An isoleucine on a β-strand, lying beside a largely nonpolar helix face, marked the binding site on the target, an SDR family oxidoreductase from Streptomyces. Gains, losses and ties in binding were all judged by computation, and the structures were likewise modelled rather than measured.

Target sequence: MSRPGGTGQFLGIRAVAPSMRRGGGGTIVNIASTMAHVSTAFYAPCTAGKWAVRGLTKTAALELGRDNIRVNSIHPGVVSTPLINEPTVAGQPAIADFYSPDPFAIPRLAEPSDITRLLLFITSQDASFATGSEFVLDGGLLLGPALQPESGIAA

Starting binder, a 91-residue minibinder: MSRRRPAPVRQIIFNDKLRRVIPVFPPAEDEAEEEFFVELVREFLEGLRRRFKGKPLPLQPIPLDDAPPPPPTDDEEEFIERLREALEEEE

Here is the predicted structure of the unmutated complex.
């Protein structure tokens, strides 16, 4: 009967680590905020949040590895969801149409299944040596614009 | 100053031997975030069922006390409803 405390920074991990140890280990996957802030899809969101997830992941991985508990993180990019894909006004472009994936190295929005497939890999025996790792799943968005326009305009 | 506040961390915890999926979520910032994470968990559970087809994958609640766990079930909708409640009120 344990509750997260009033100042928890590792509340989820601290709440479940004892049970995981008794169960012989497991896998924790931290999921950073998506770039679901549709108005800012071209730029990385607040870097402070990214560092916090990164730090929590690595600290927990170091503390829990000897308990056979792996801790990794997934950092999604822009994910296609019904709310982002539906036009506010019928007949007008949806918000996702404004955030073109053309600059991505893999030029499409992520689907939830892209994240799920990685999650299934990270939680499997195939990833048994991966702990403390960051898995960026953004189609290359955070690398910066990948394309340069072909100069086809009346040059 | 933002470094002094804990960043929201959403976690999916998978216990191999107990076959338990424990989402640990702060409240969602909006409906889009809630629906994204609900869908993620649904697809993850579906993927786990496919991965272990041919072996039982009972979906069991985590015991919060010394009570015996209930029998295995596939009542995924009840599990998802508890997830929505957590995403709407984190206490």
């Amino acid at each position: 009967m344990s509750r997260p405390g009033g100042t928890g920074q590792f509340l989820g991990i601290r709440a479940v680590a004892p049970s995981m140890r008794r169960g012989g280990g497991g896998t924790i996957v931290n999921i950073a905020s998506t770039m679901a802030h549709v108005s800012t899809a071209f730029y990385a969101p607040c870097t402070a949040g990214k560092w916090a997830v990164r730090g929590l992941t690595k600290t927990a991985a170091l503390e829990l590895g000897r308990d056979n508990i792996r801790v990794n993180s997934i950092h999604p990019g822009v994910v296609s969801t019904p709310l982002i894909n539906e036009p506010t006004v019928a007949g007008q472009p949806a918000i996702a149409d404004f955030y073109s994936p053309d600059p991505f190295a893999i030029p499409r929005l992520a689907e939830p299944s892209d994240i799920t497939r990685l999650l299934l890999f990270i939680t499997s025996q195939d990833a048994s040596f991966a702990t403390g790792s960051e898995f960026v799943l953004d189609g290359g968005l955070l690398l910066g614009p990948a394309l340069q326009p072909e100069s086809g305009i009346a040059a | 100053m933002s470094r002094r506040r804990p960043a929201p961390v959403r976690q999916i915890i998978f216990n191999d031997k107990l076959r338990r999926v424990i989402p640990v979520f702060p409240p969602a910032e909006d409906e889009a975030e809630e629906e994204f994470f609900v869908e993620l968990v649904r697809e993850f559970l579906e993927g786990l069922r496919r991965r272990f087809k041919g072996k039982p994958l009972p979906l069991q609640p985590i015991p919060l006390d010394d009570a015996p766990p209930p029998p295995p079930t596939d009542d995924e909708e009840e599990f998802i409803e508890r997830l929505r409640e957590a995403l709407e009120e984190e206490e």

That isoleucine was target I31. The binder's first strand paired with the target strand from T27 to I31, while its first helix lay across the target helix from P112 to T123. The starting design served as the first lead.

## Candidate 1

Changing F to Q at position 14 and F to S at position 37 was predicted to be highly detrimental to binding. In the current lead, strand residue F14 made a backbone hydrogen bond with target T27 and packed against target T123, while helix residue F37 only grazed target I31. The variant had no reliable pose. Replacing both aromatic rings with polar groups may have weakened the interface, the binder's own fold, or both.

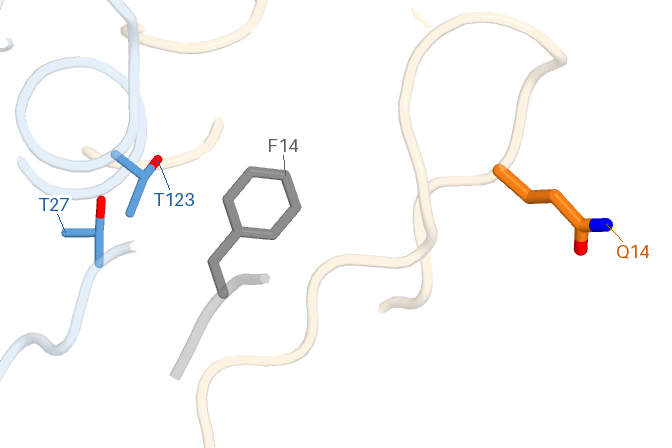
F to Q at position 14 near target T27 and T123, with the variant overlaid on the earlier pose (old side chain gray, new orange, target blue). Dashes in these pictures mark polar contacts in a single prediction; the text counts only contacts that most of the models share.

## Candidate 2

With R to K at position 10 and L to K at position 48, engagement with the target likely faded. K10 preserved the backbone hydrogen bond to target I31. K48 still touched target L120 and added a hydrogen bond to target T123, but the pose shifted and binder R51 left target S124. A charge beside L120 may have been a poor substitute for leucine.

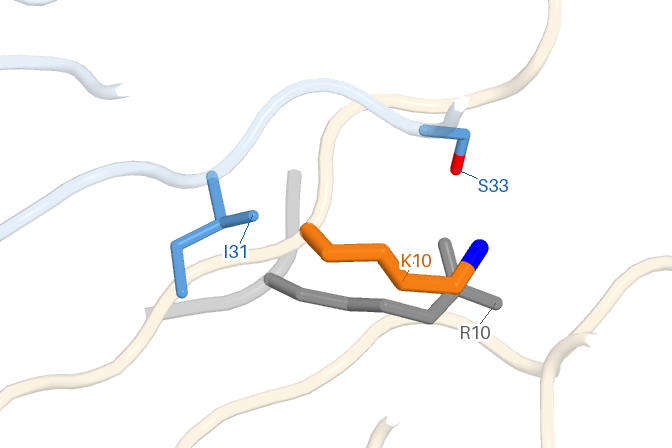
R to K at position 10, with target I31 and S33.

## Candidate 3

Under A to L at position 32 and G to F at position 47, both in the first helix, predicted binding was far worse. L32 reached beyond target L83 to A36, H37 and I95, and F47 rested on target L120, which glycine had scarcely reached. However, binder E43 and R51 lost their hydrogen bonds to target T116 and L120, and binder F44 left target T123. The added bulk may have kept the helix from seating closely.

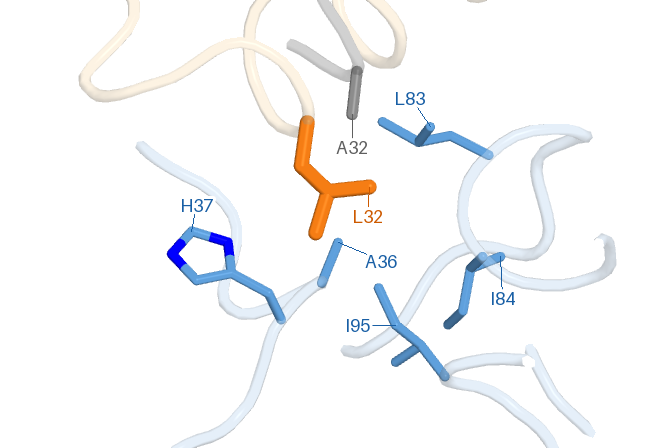
A to L at position 32, with target A36, H37, L83, I84 and I95.

## Candidate 4

For modelled binding, L to N at position 40 with G to L at position 47 was severely detrimental. Binder L40 had sat against target I31 and I115, bridging strand and helix, and the variant yielded no dependable pose. Asparagine probably suited this nonpolar patch poorly, although crowding at position 47 could also have contributed.

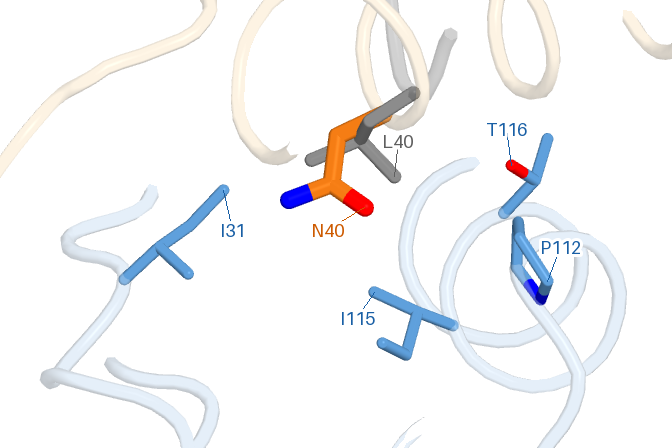
L to N at position 40, overlaid on the earlier pose, with target I31, P112, I115 and T116.

## Candidate 5

After I to K at position 12 and E to Q at position 43, engagement likely fell sharply. Binder I12 had paired with the backbone of target V29 and packed against target L119, while binder E43 had hydrogen-bonded to target S113 and T116. The variant could not be placed with confidence. A lysine charge against L119 was a plausible cause, but the mutations were not separated.

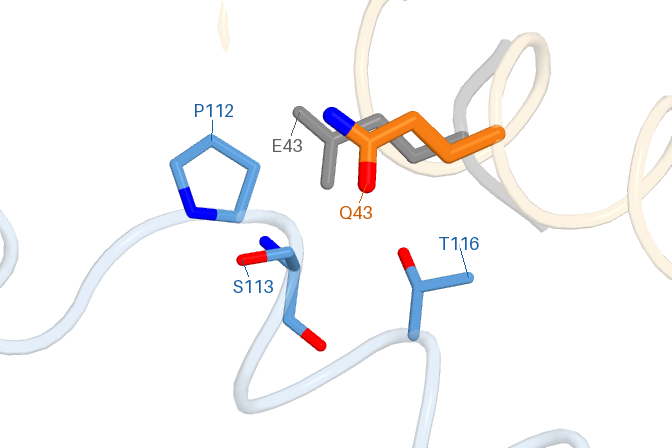
E to Q at position 43, with target P112, S113 and T116.

## Candidate 6

Under I to T at position 22 and A to L at position 67, predicted binding was better. T22, on the second strand, gave up the isoleucine's contact with target V16, and loop position 67 had no stable target contact before or after. Binder F36 gained packing against target P112, but the contacts did not clearly explain the improvement. Both mutations were carried forward in the current lead.

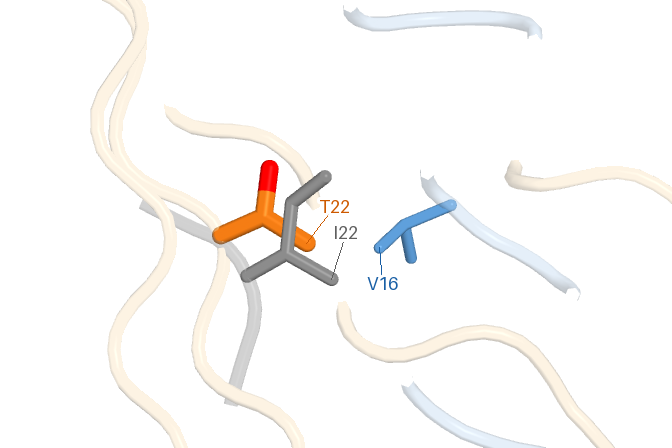
I to T at position 22, with target V16.

## Candidate 7

A to P at position 32 with L to Q at position 40 was computed to be strongly detrimental. P32 and Q40 still touched target L83 and I115, respectively, but the backbone hydrogen bond between position 40 and target T116 disappeared. The pose moved, separating binder N15, D30 and E39 from target G25, H37 and P112. Proline may have disturbed the helix, and glutamine brought a polar group to a nonpolar patch.

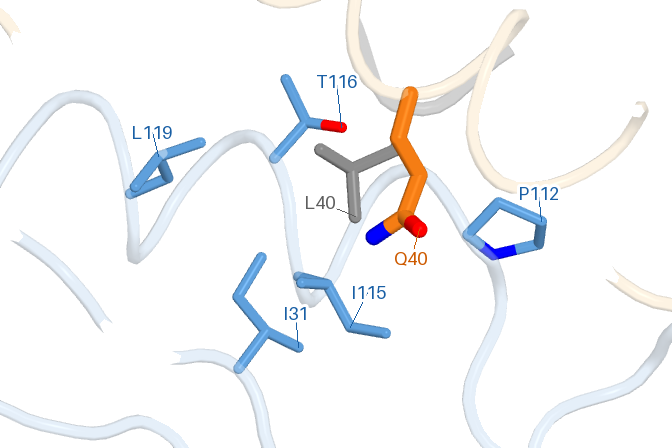
L to Q at position 40, with target I31, P112, I115, T116 and L119.

## Candidate 8

With L to M at position 40 and F to I at position 44, engagement likely weakened. M40 packed against target I31 and I115. I44 kept target L119 and reached T116, but lost the ring's contacts with L120 and T123. Binder K17 and I62 gained contacts with target G23 and V16, while binder N15 lost its bond to target G25. Reduced coverage of the target helix offered one explanation, suggesting that nonpolar character alone was insufficient.

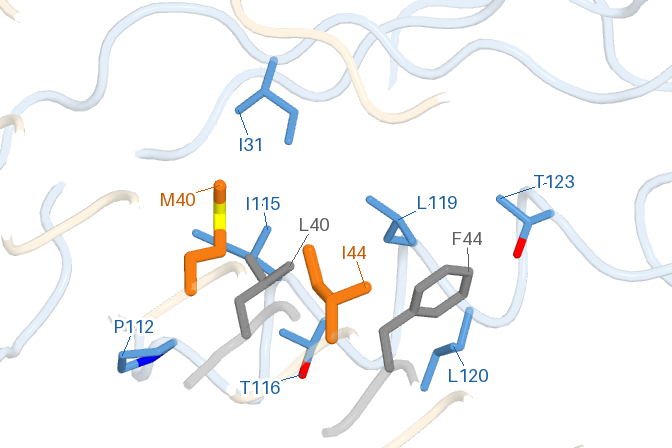
L to M at position 40 and F to I at position 44, with target I31, P112, I115, T116, L119, L120 and T123.

## Candidate 9

Under E to F at position 29 and G to Y at position 47, modelled binding was much worse. Loop residue E29 and helix residue G47 had only brushed target H37 and L120, respectively, and no credible pose emerged with rings in their place. As in candidates 3 and 4, position 47 may have lacked room for a large side chain.

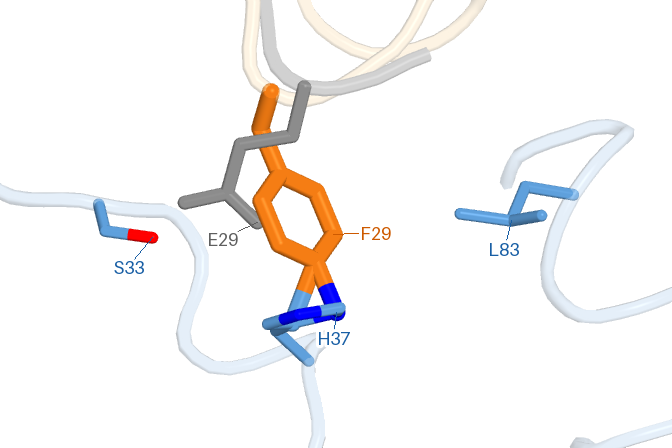
E to F at position 29, with target S33, H37 and L83.

## Candidate 10

For predicted binding, L to M at position 18 with L to K at position 40 was very detrimental. Loop residue L18 had made only glancing contact with target G23, whereas L40 had packed against target I115. The variant lacked a trustworthy pose. Burying a charge at position 40 seemed the likelier problem, consistent with the earlier polar replacements there.

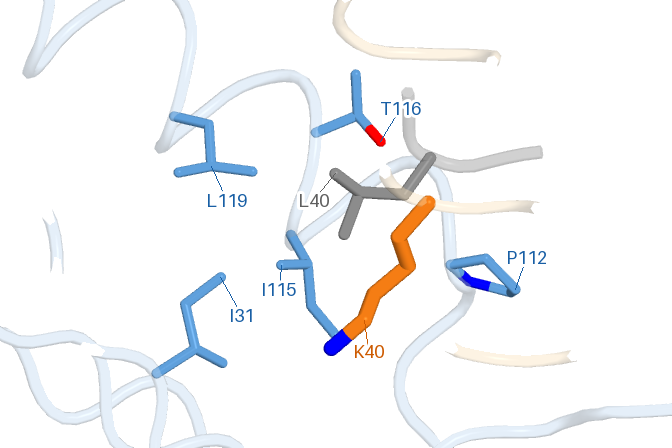
L to K at position 40, with target I31, P112, I115, T116 and L119.

## Candidate 11

With E to Q at position 43 and P to Y at position 63, engagement likely intensified. Q43 kept the hydrogen bond to the target S113 backbone and, relative to the current lead, added one to target T116 and packed against target P112. Unlike glutamate, its neutral amide could both donate and accept hydrogen bonds. Loop position 63 remained without a stable target contact.

The pose shifted, bringing binder V9 and Q11 into new contacts with target Q9, and Q11 also against target I13, while binder N15 lost its bond to target G25. Neither mutation could be credited alone, but the result pointed to K12 as the likelier liability in candidate 5. Both mutations joined the current lead.

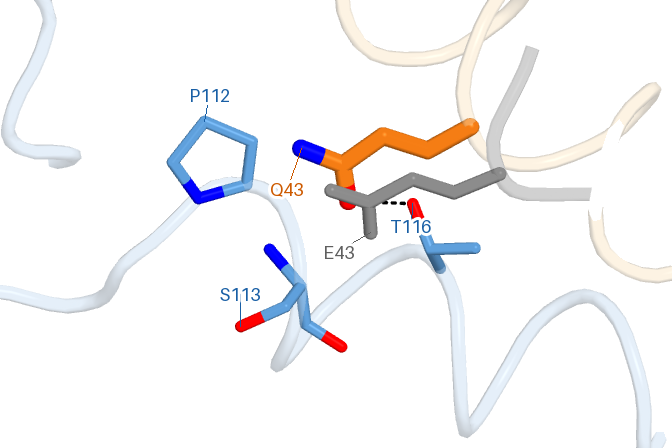
E to Q at position 43, with target P112, S113 and T116.

## Candidate 12

Under V to P at position 9 and K to R at position 17, both in loops, predicted binding was essentially unaffected. Proline, which has no backbone NH, kept target N30 but lost the valine's hydrogen bond to target Q9 and its packing against Q9 and V53. Binder Q11 also left target Q9 and I13, while R17 touched target G23 as lysine had. The lost contacts appeared dispensable, and the current lead was retained.

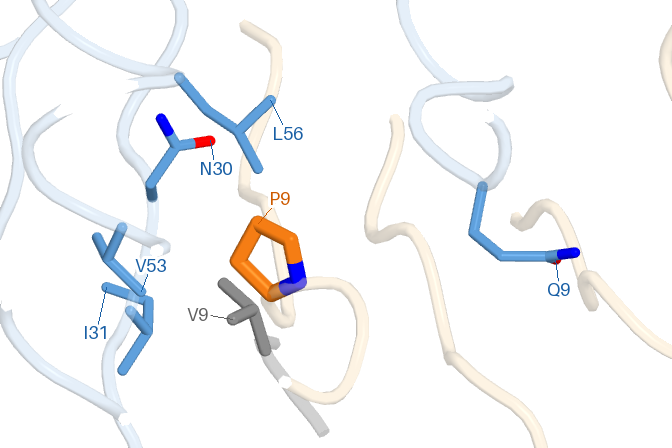
V to P at position 9, with target Q9, N30, I31, V53 and L56.

## Candidate 13

G to M at position 47 with T to V at position 73 was predicted to be detrimental. M47 packed against target T116, R117 and L120, while loop position 73 lost a marginal contact with target R3. The pose shifted, and binder V24 and E90 reached target G12 and P18. However, binder Q43 and V9 lost their hydrogen bonds to target T116 and Q9, and binder Q11 left target I13. Bulk at position 47 again may have displaced more useful interactions.

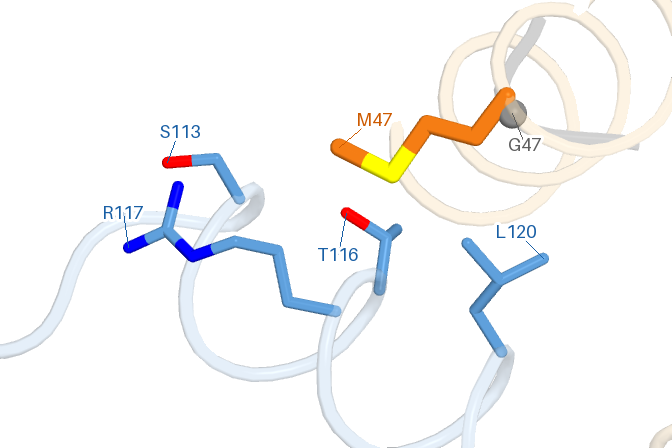
G to M at position 47, with target S113, T116, R117 and L120.

## Candidate 14

With E to D at position 76 and I to F at position 80, both in the second helix, engagement likely remained steady. Position 76 had no lasting target contact in either form. F80 lost the isoleucine's packing against target L11, R14 and A15, and binder F79, V9 and Q11 also shed contacts. The second helix therefore seemed to contribute little, and the current lead stood.

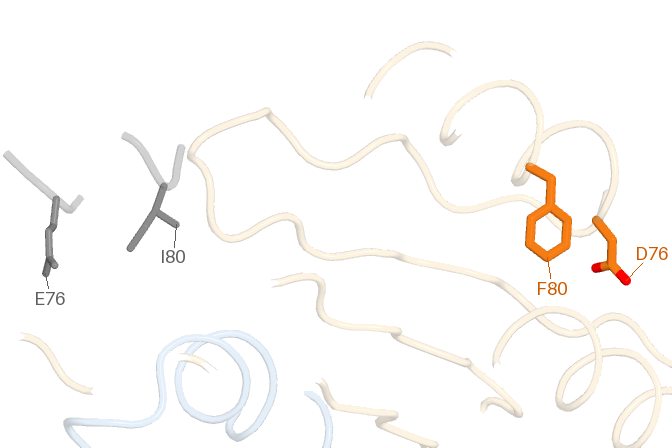
I to F at position 80 and E to D at position 76, with the old binder overlaid on the new pose and no target residue close enough to draw.

## Candidate 15

Under P to S at position 6 and R to M at position 84, computed binding was about the same. Loop residue S6 skimmed target A52, and M84 lost the arginine's contact with target P18. Binder V9 and Q11 lost interactions with target Q9, and binder F79 left target L11. These contacts again appeared peripheral, and neither mutation was kept.

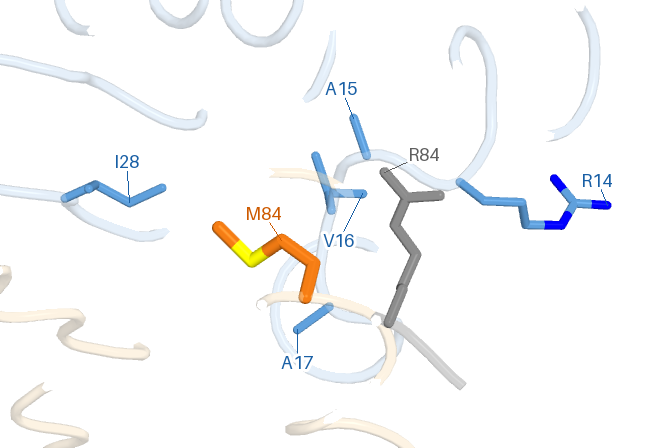
R to M at position 84, with the old binder overlaid on the new pose and target R14, A15, V16, A17 and I28.

## Final design and requirements of the target

Candidate 11 was the best design overall, with a confidently modelled interface and predicted binding far better than at the start. It carried I to T at position 22, E to Q at position 43, P to Y at position 63 and A to L at position 67.

Final sequence: MSRRRPAPVRQIIFNDKLRRVTPVFPPAEDEAEEEFFVELVRQFLEGLRRRFKGKPLPLQPIYLDDLPPPPPTDDEEEFIERLREALEEEE

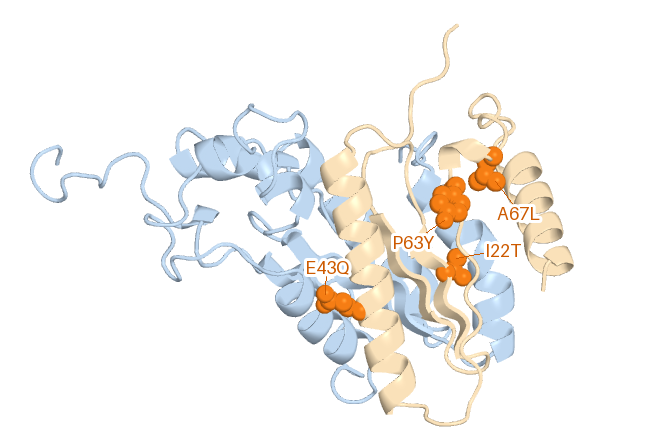
The final complex, with the target pale blue, the binder pale orange and side chains that differ from the start as orange spheres.

Because mutations were always paired, preferences at single positions remained inferences. The predictions favored a binder strand pairing through positions 10, 12 and 14 with target I31, V29 and T27, with nonpolar side chains at positions 12 to 14. On the first helix, they favored F36 against target V79, P112 and I115, L40 against target I31 and I115, F44 across target L119, L120 and T123, and L48 against target L120. At the polar margin, they favored Q43 hydrogen-bonding to target S113 and T116, and the best design also retained R51 bonded to the target L120 backbone.

Losing contacts at binder positions 9, 80 and 84 made little predicted difference. The predictions disfavored lysine at positions 12 and 48, polar or charged side chains at position 40, leucine or proline in place of A32, and bulky replacements for G47, even when these added contacts.